# Reading a minibinder interface on an Escherichia coli DUF4942 protein

The target, a DUF4942 domain-containing protein from Escherichia coli: SPISFTVIRSTFEQLHQNKDEVFERGVINVFRGLSWNYKTNCPCKFGSKIIVNNLVRWDRWGFHLITGHQVDRLADLERMLHLFSGKPIPDNRENITLRLDDHIQSVQGKEDYEDEMFSIRYFKKGSAHITFRKPELVDRLNDIIAKHYPDMLAV

The starting minibinder, 77 residues long: MLEEIAESLKILKELVENRPGGGETFDEFRARVYEYMDILFSGSDEASKKRLDELYREMIALIDKMEEIYRRDEANQ

In silico complex, binder last:
């Protein structure tokens, strides 16, 4: 539709006009929400493994994926890693959010998930340990984080 | 912004992939978006800034071409 093309043009215009600020801010937001806020993670970069809170819930019916900020941030992280790898960004219907949810529903009784980018172990207390399977891609995120580390702490 | 870029790629593909020339044009667009983002994340010098400007102009031109492909087929309905 005409509106769709107009909106899409505007999206890429905004990307180009704000390229340095918009993307780096997104990386910092993901880092703060997934890694920085957990006490045993490295405060200045993504480690090879991070612990995230509030990813899953356990009850009498088993594990459930919590919809919310952490899952959204994990989906953003996946998109960033695919972009750095030069591979297509996953369709929203095929992203980590849906694949992890399908896994949890399909294999109740197991606490492990693995794909191309992540190895995830989740726990009844609601946390998950996420191990990055392609550390060279994480290094590129960490270069951005290192540029902004003093500003992040000042907040 | 990454979510908006991913959604834009999905919508463009759906609008033109089954139209004559649309799939090929979308593939050209997608390749330029990925090159743009790769250069952006690699850091930039003056040569990279020039390449980003070139890619941006090409991306807009390809969006215009996809709109033309979409409207041409719509007019035949």
């Amino acid at each position: 539709s005409p509106i769709s093309f107009t909106v899409i043009r505007s999206t890429f215009e905004q990307l180009h006009q704000n390229k340095d600020e918009v993307f780096e801010r997104g990386v910092i937001n993901v880092f703060r929400g997934l890694s920085w806020n957990y006490k045993t993670n490295c405060p200045c970069k993504f480690g090879s493994k991070i612990i995230v809170n509030n990813l899953v819930r356990w009850d009498r019916w088993g594990f459930h994926l919590i919809t919310g900020h952490q899952v959204d941030r994990l989906a953003d992280l996946e998109r960033m890693l695919h972009l750095f790898s030069g591979k297509p960004i996953p369709d929203n219907r095929e992203n980590i959010t849906l694949r992890l949810d399908d896994h949890i529903q399909s294999v109740q009784g197991k606490e492990d998930y693995e794909d191309e980018m992540f190895s995830i172990r989740y726990f009844k207390k609601g946390s998950a340990h996420i191990t990055f399977r392609k550390p060279e891609l994480v290094d590129r995120l960490n270069d951005i984080i290192a540029k902004h580390y003093p500003d992040m702490l000042a907040v | 912004m990454l979510e908006e870029i991913a959604e834009s790629l999905k919508i463009l593909k759906e609008l033109v992939e089954n139209r004559p020339g649309g799939g090929e044009t979308f593939d050209e667009f997608r390749a330029r978006v990925y090159e743009y983002m790769d250069i952006l994340f690699s850091g930039s010098d003056e040569a990279s800034k020039k390449r980003l400007d070139e890619l941006y102009r090409e991306m807009i031109a390809l969006i215009d071409k996809m709109e033309e492909i979409y409207r041409r087929d719509e007019a035949n309905q």

The site is mostly helical. It includes the target's nonpolar F5, I8, F12, L15, F23, M80, L83 and F84, its charged R9 and R140, and a loop from K87 to R93. All structures and binding effects here come from computation, not measurement.

Each trial alters the parent sequence, the best binder so far. Swapped residues belong to the binder, and the partners they touch belong to the target.

## Helix 1 and positions across the binder

Trial 1. I5 rests on target F12 and L15, L12 meets target F5 and I8, D38 pairs with R140, and D53 hydrogen-bonds to H16. What do I5L, L12G, D38E and D53Y do together?

Result: They are predicted to impair binding severely, and no reliable bound structure emerges. Glycine may cost both packing and helix stability, but no single swap can be blamed.

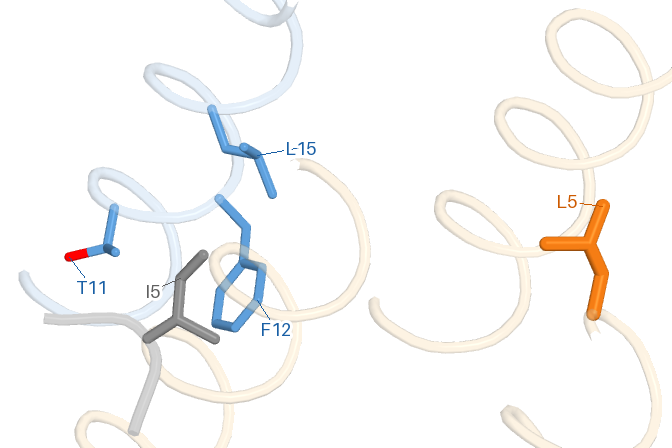
I5L is overlaid on the parent's pose, with the old side chain gray, the new one orange, and target T11, F12 and L15 blue. Each close-up shows one of several predicted models, with close polar atoms joined by dashes; the text counts only contacts that most of the models share.

Trial 2. L2 contacts target F23 and M80, E3 grazes R79, K10 sits near the like-charged R93, and I60 brushes R9. How do L2W, E3R, K10Q and I60M fare?

Result: This set is expected to enhance affinity and becomes the parent sequence. W2 spreads over target F23, D76, R79, M80, L83 and I89, and R3 forms a backbone hydrogen bond with N92. Q10 hydrogen-bonds to D91, while M60 lies against R9 and E13. Broader packing and less repulsion may both contribute.

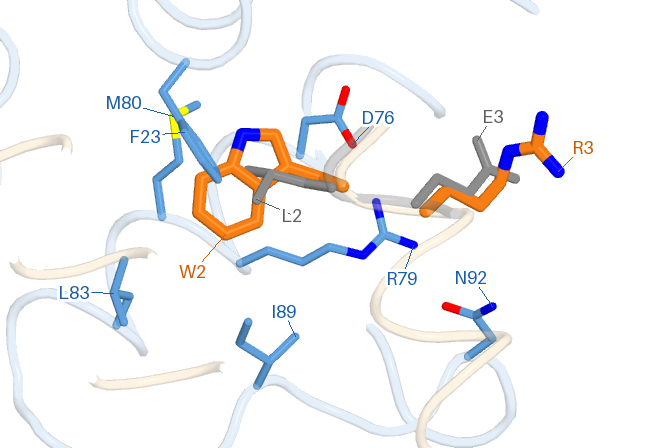
L2W and E3R appear with target F23, D76, R79, M80, L83, I89 and N92.

Trial 3. Q10 hydrogen-bonds to target D91, and R71 hardly reaches P2. What follows from Q10K with R71F?

Result: The pair is predicted to impair binding. F71 settles against target P2 and F5, but K10 is back beside R93, and binder W2 and Y70 lose some packing. Renewed repulsion is a plausible cause.

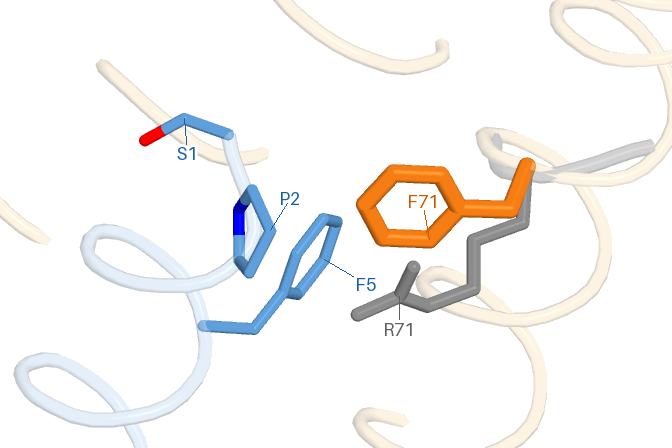
R71F is shown near target S1, P2 and F5, with the old binder overlaid on the new pose.

Trial 4. E4 skims target T11, A6 skims R79 and the loop, L15 meets F5, and M60 lies on R9 and E13. How does binding respond to E4M, A6H, L15I and M60Q?

Result: Reduced affinity is expected. M4 and H6 stay peripheral, I15 reaches target I3 and F5, and Q60 makes only glancing contact. Lost packing at position 60 may matter, though binder W2 and I11 also lose contacts.

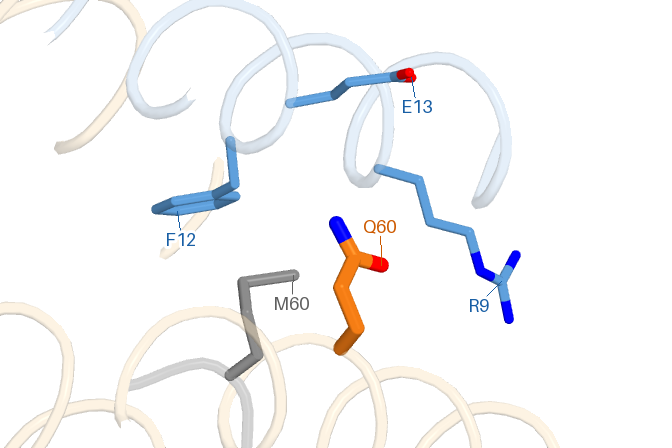
M60Q is drawn beside target R9, F12 and E13.

Trial 5. M1 lies against target Q14, L15 and V22, and I11 against I8. What happens with M1E and I11K?

Result: These swaps are predicted to impair binding. E1 only grazes target V22, K11 still meets I8, and other contacts shift. Placing charges against largely nonpolar surface probably carries a cost.

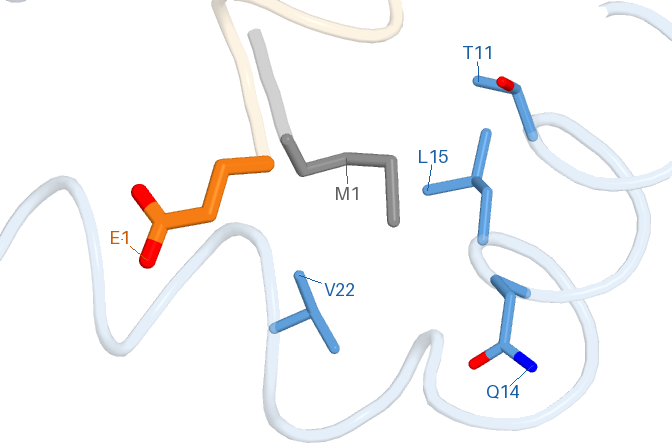
M1E appears with target T11, Q14, L15 and V22.

## The nonpolar surface around target F12, F23 and F84

Trial 6. L40 contacts target K19 and F23, while F41 sits among F23, V27, M80, L83, F84 and I144. D53 hydrogen-bonds to H16, and Y70 meets S1 and F5. What comes of L40V, F41V, D53T and Y70Q?

Result: A large drop in affinity is expected, and the complex cannot be modelled with confidence. Adjacent valines, short and poor at forming helices, may be responsible, but there are no dependable contacts to check.

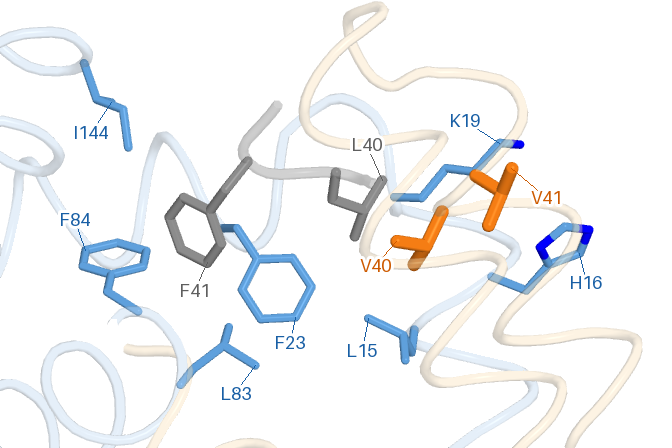
F41V and L40V are overlaid on the parent's pose beside target L15, H16, K19, F23, L83, F84 and I144.

Trial 7. F41 touches that same nonpolar cluster around target F23 and F84. What does F41L do alone?

Result: It is predicted to improve binding and is carried forward. L41 keeps steady contact only with target F84, so the contacts do not explain the gain. Leucine may fit with less strain.

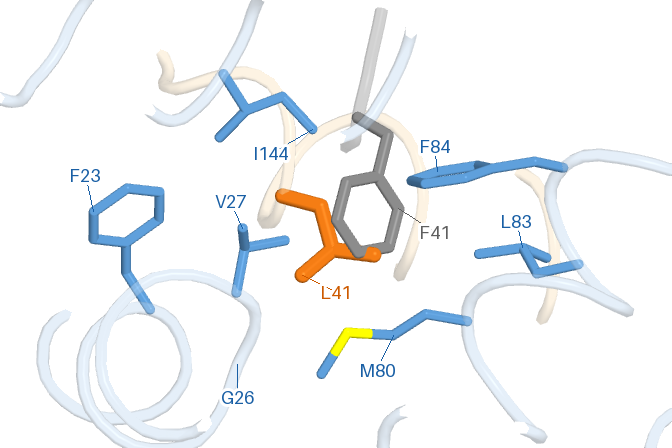
F41L is shown among target F23, G26, V27, M80, L83, F84 and I144.

Trial 8. I5 rests on target F12 and L15. How does I5V compare?

Result: This swap is expected to reduce affinity sharply. V5 keeps target F12 but loses L15, and amid other shifts binder W2 and R3 let go of the target loop. Isoleucine's extra carbon may help seat the start of helix 1.

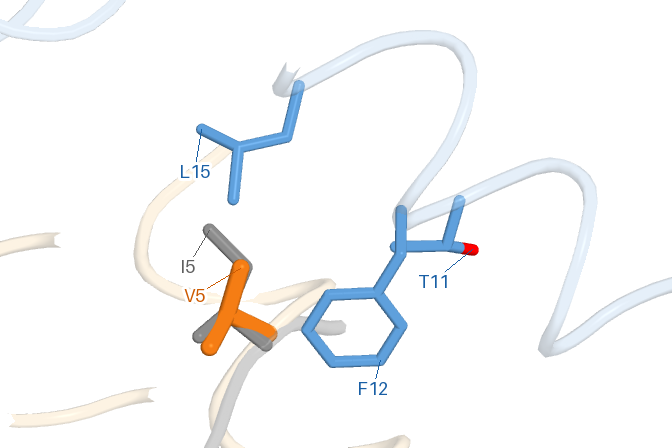
I5V is drawn with target T11, F12 and L15.

Trial 9. R30 brushes target P88, and D38 forms a salt bridge with R140. What is the effect of R30Q plus D38L?

Result: Improved binding is predicted, and both swaps join the parent sequence. Q30 has no lasting target contact, while L38 lies against L83 and F84. Nonpolar burial may outweigh the lost salt bridge, although neither swap is tested alone.

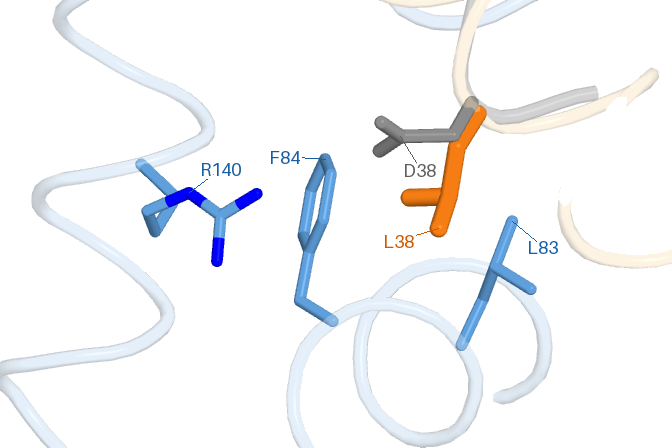
D38L appears beside target L83, F84 and R140.

Trial 10. With L38 against target L83 and F84, what does L38Y do?

Result: Tyrosine is predicted to impair binding. It retains target F84 but loses L83, suggesting that a bulky ring with a polar tip fits less well than leucine.

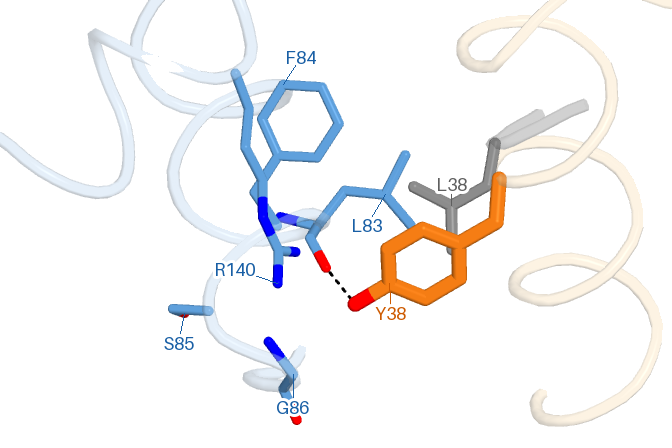
L38Y is shown with target L83, F84, S85, G86 and R140.

## Target R9, the loop and neighbouring helical surfaces

Trial 11. D64 forms a salt bridge with target R9. How does D64S fare?

Result: Expected affinity is about the same, so the parent sequence stays. S64 hydrogen-bonds to R9, suggesting that the charge is dispensable.

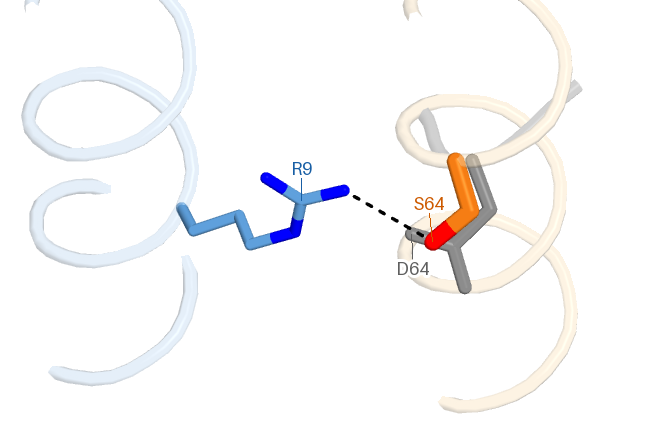
D64S is drawn next to target R9.

Trial 12. I11 meets target I8, L12 meets F5 and I8, E14 pairs with R93 near D91, and L40 touches K19 and V22. What do I11L, L12S, E14D and L40F bring?

Result: Together they are expected to reduce affinity. L11 touches target S4 and I8, D14 keeps the salt bridge, and F40 meets K19 and F23, but S12 only grazes I8. Losing leucine at position 12 is a possible cause shared with trial 1.

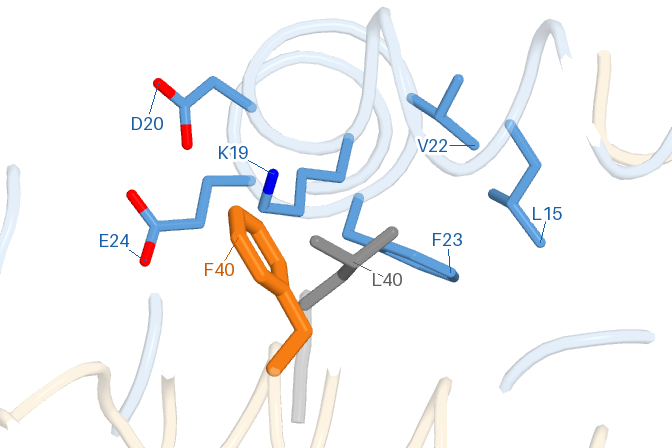
L40F appears among target L15, K19, D20, V22, F23 and E24.

Trial 13. Y34 lies on target L83, P88 and I89 and hydrogen-bonds to the I89 backbone. What happens with Y34Q?

Result: Predicted binding is essentially unchanged, and Y34 is kept. Q34 touches target L83 and hydrogen-bonds to the backbones of K87 and I89, which may compensate for the missing ring.

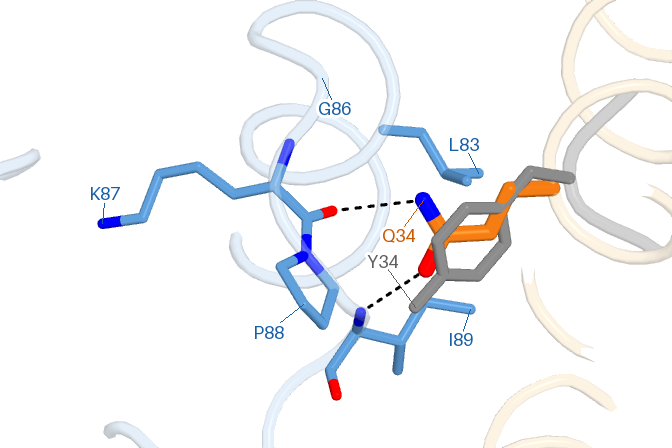
Y34Q is shown with target L83, G86, K87, P88 and I89.

Trial 14. D64 still pairs with target R9. What about D64Y?

Result: Expected affinity holds roughly level, and the swap is not adopted. Y64 makes no steady target contact, so this position seems to contribute little.

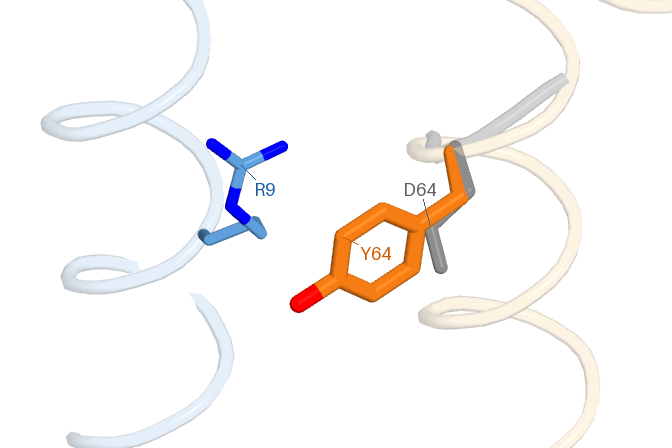
D64Y appears beside target R9.

Trial 15. L41 contacts target F84, while E67 rests on F5 and forms a salt bridge with R9. How do L41Q and E67Q affect binding?

Result: They are predicted to impair it greatly. Q41 sits among target F23, F84 and I144, and Q67 keeps F5 while hydrogen-bonding to R9. Binder W2 and R3 lose their loop contacts. A polar amide in nonpolar surroundings, the lost charge pair, or both could be responsible.

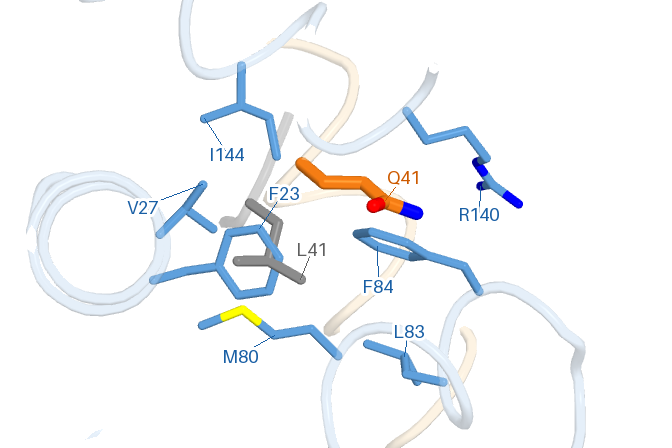
L41Q is drawn among target F23, V27, M80, L83, F84, R140 and I144.

Trial 16. W2 spans target D76, R79, M80, L83 and I89. What does W2F change?

Result: Little difference in binding is predicted, and W2 remains. F2 lies against target F23, D76 and M80, so a smaller aromatic ring appears sufficient.

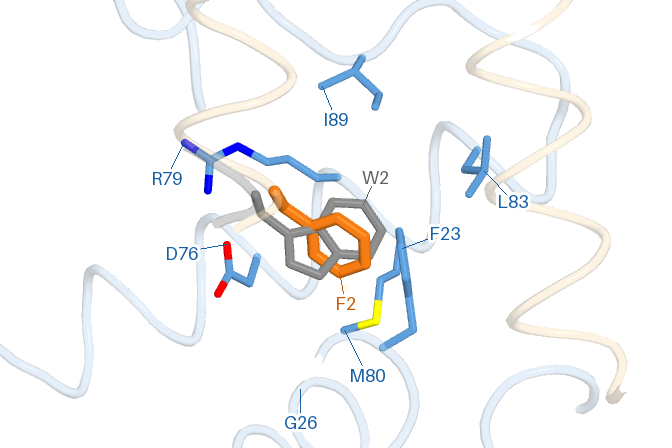
W2F is shown with target F23, G26, D76, R79, M80, L83 and I89.

## The whole interface

The best design comes from trial 9 and carries L2W, E3R, K10Q, R30Q, D38L, F41L and I60M. Together these swaps are predicted to improve binding greatly over the start, with a confidently modelled interface.

Its sequence: MWREIAESLQILKELVENRPGGGETFDEFQARVYEYMLILLSGSDEASKKRLDELYREMMALIDKMEEIYRRDEANQ

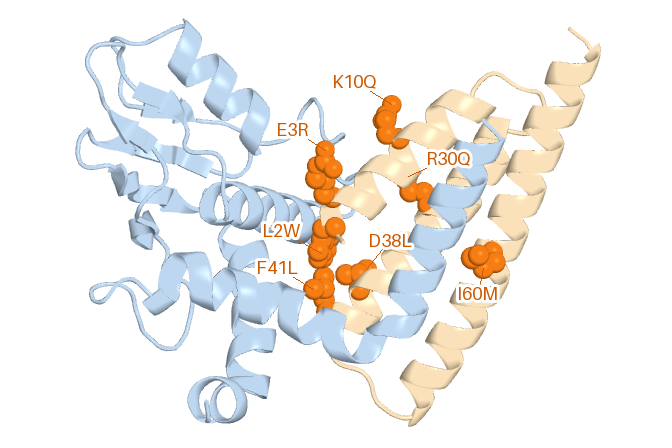
The final complex shows the target in pale blue and the binder in pale orange, with side chains changed from the start as orange spheres.

The predictions favor well-fitted nonpolar side chains on the binder: isoleucine at 5 against target F12 and L15, leucines at 38 and 41 by target F84, and tryptophan or phenylalanine at 2 against target M80. Less directly, grouped swaps support keeping binder M1, I11, L12 and M60 for packing, neutral Q10 by the target loop, and E67 opposite target R9. Binder position 34 accepts tyrosine or glutamine, both hydrogen-bonding to the loop backbone, and position 64 is tolerant.

The predictions disfavor valine at binder position 5 and tyrosine at 38, and prefer leucine to phenylalanine at 41. More tentatively, they argue against charges at 1 and 11, lysine at 10, tiny side chains at 12, and valine or glutamine at 41.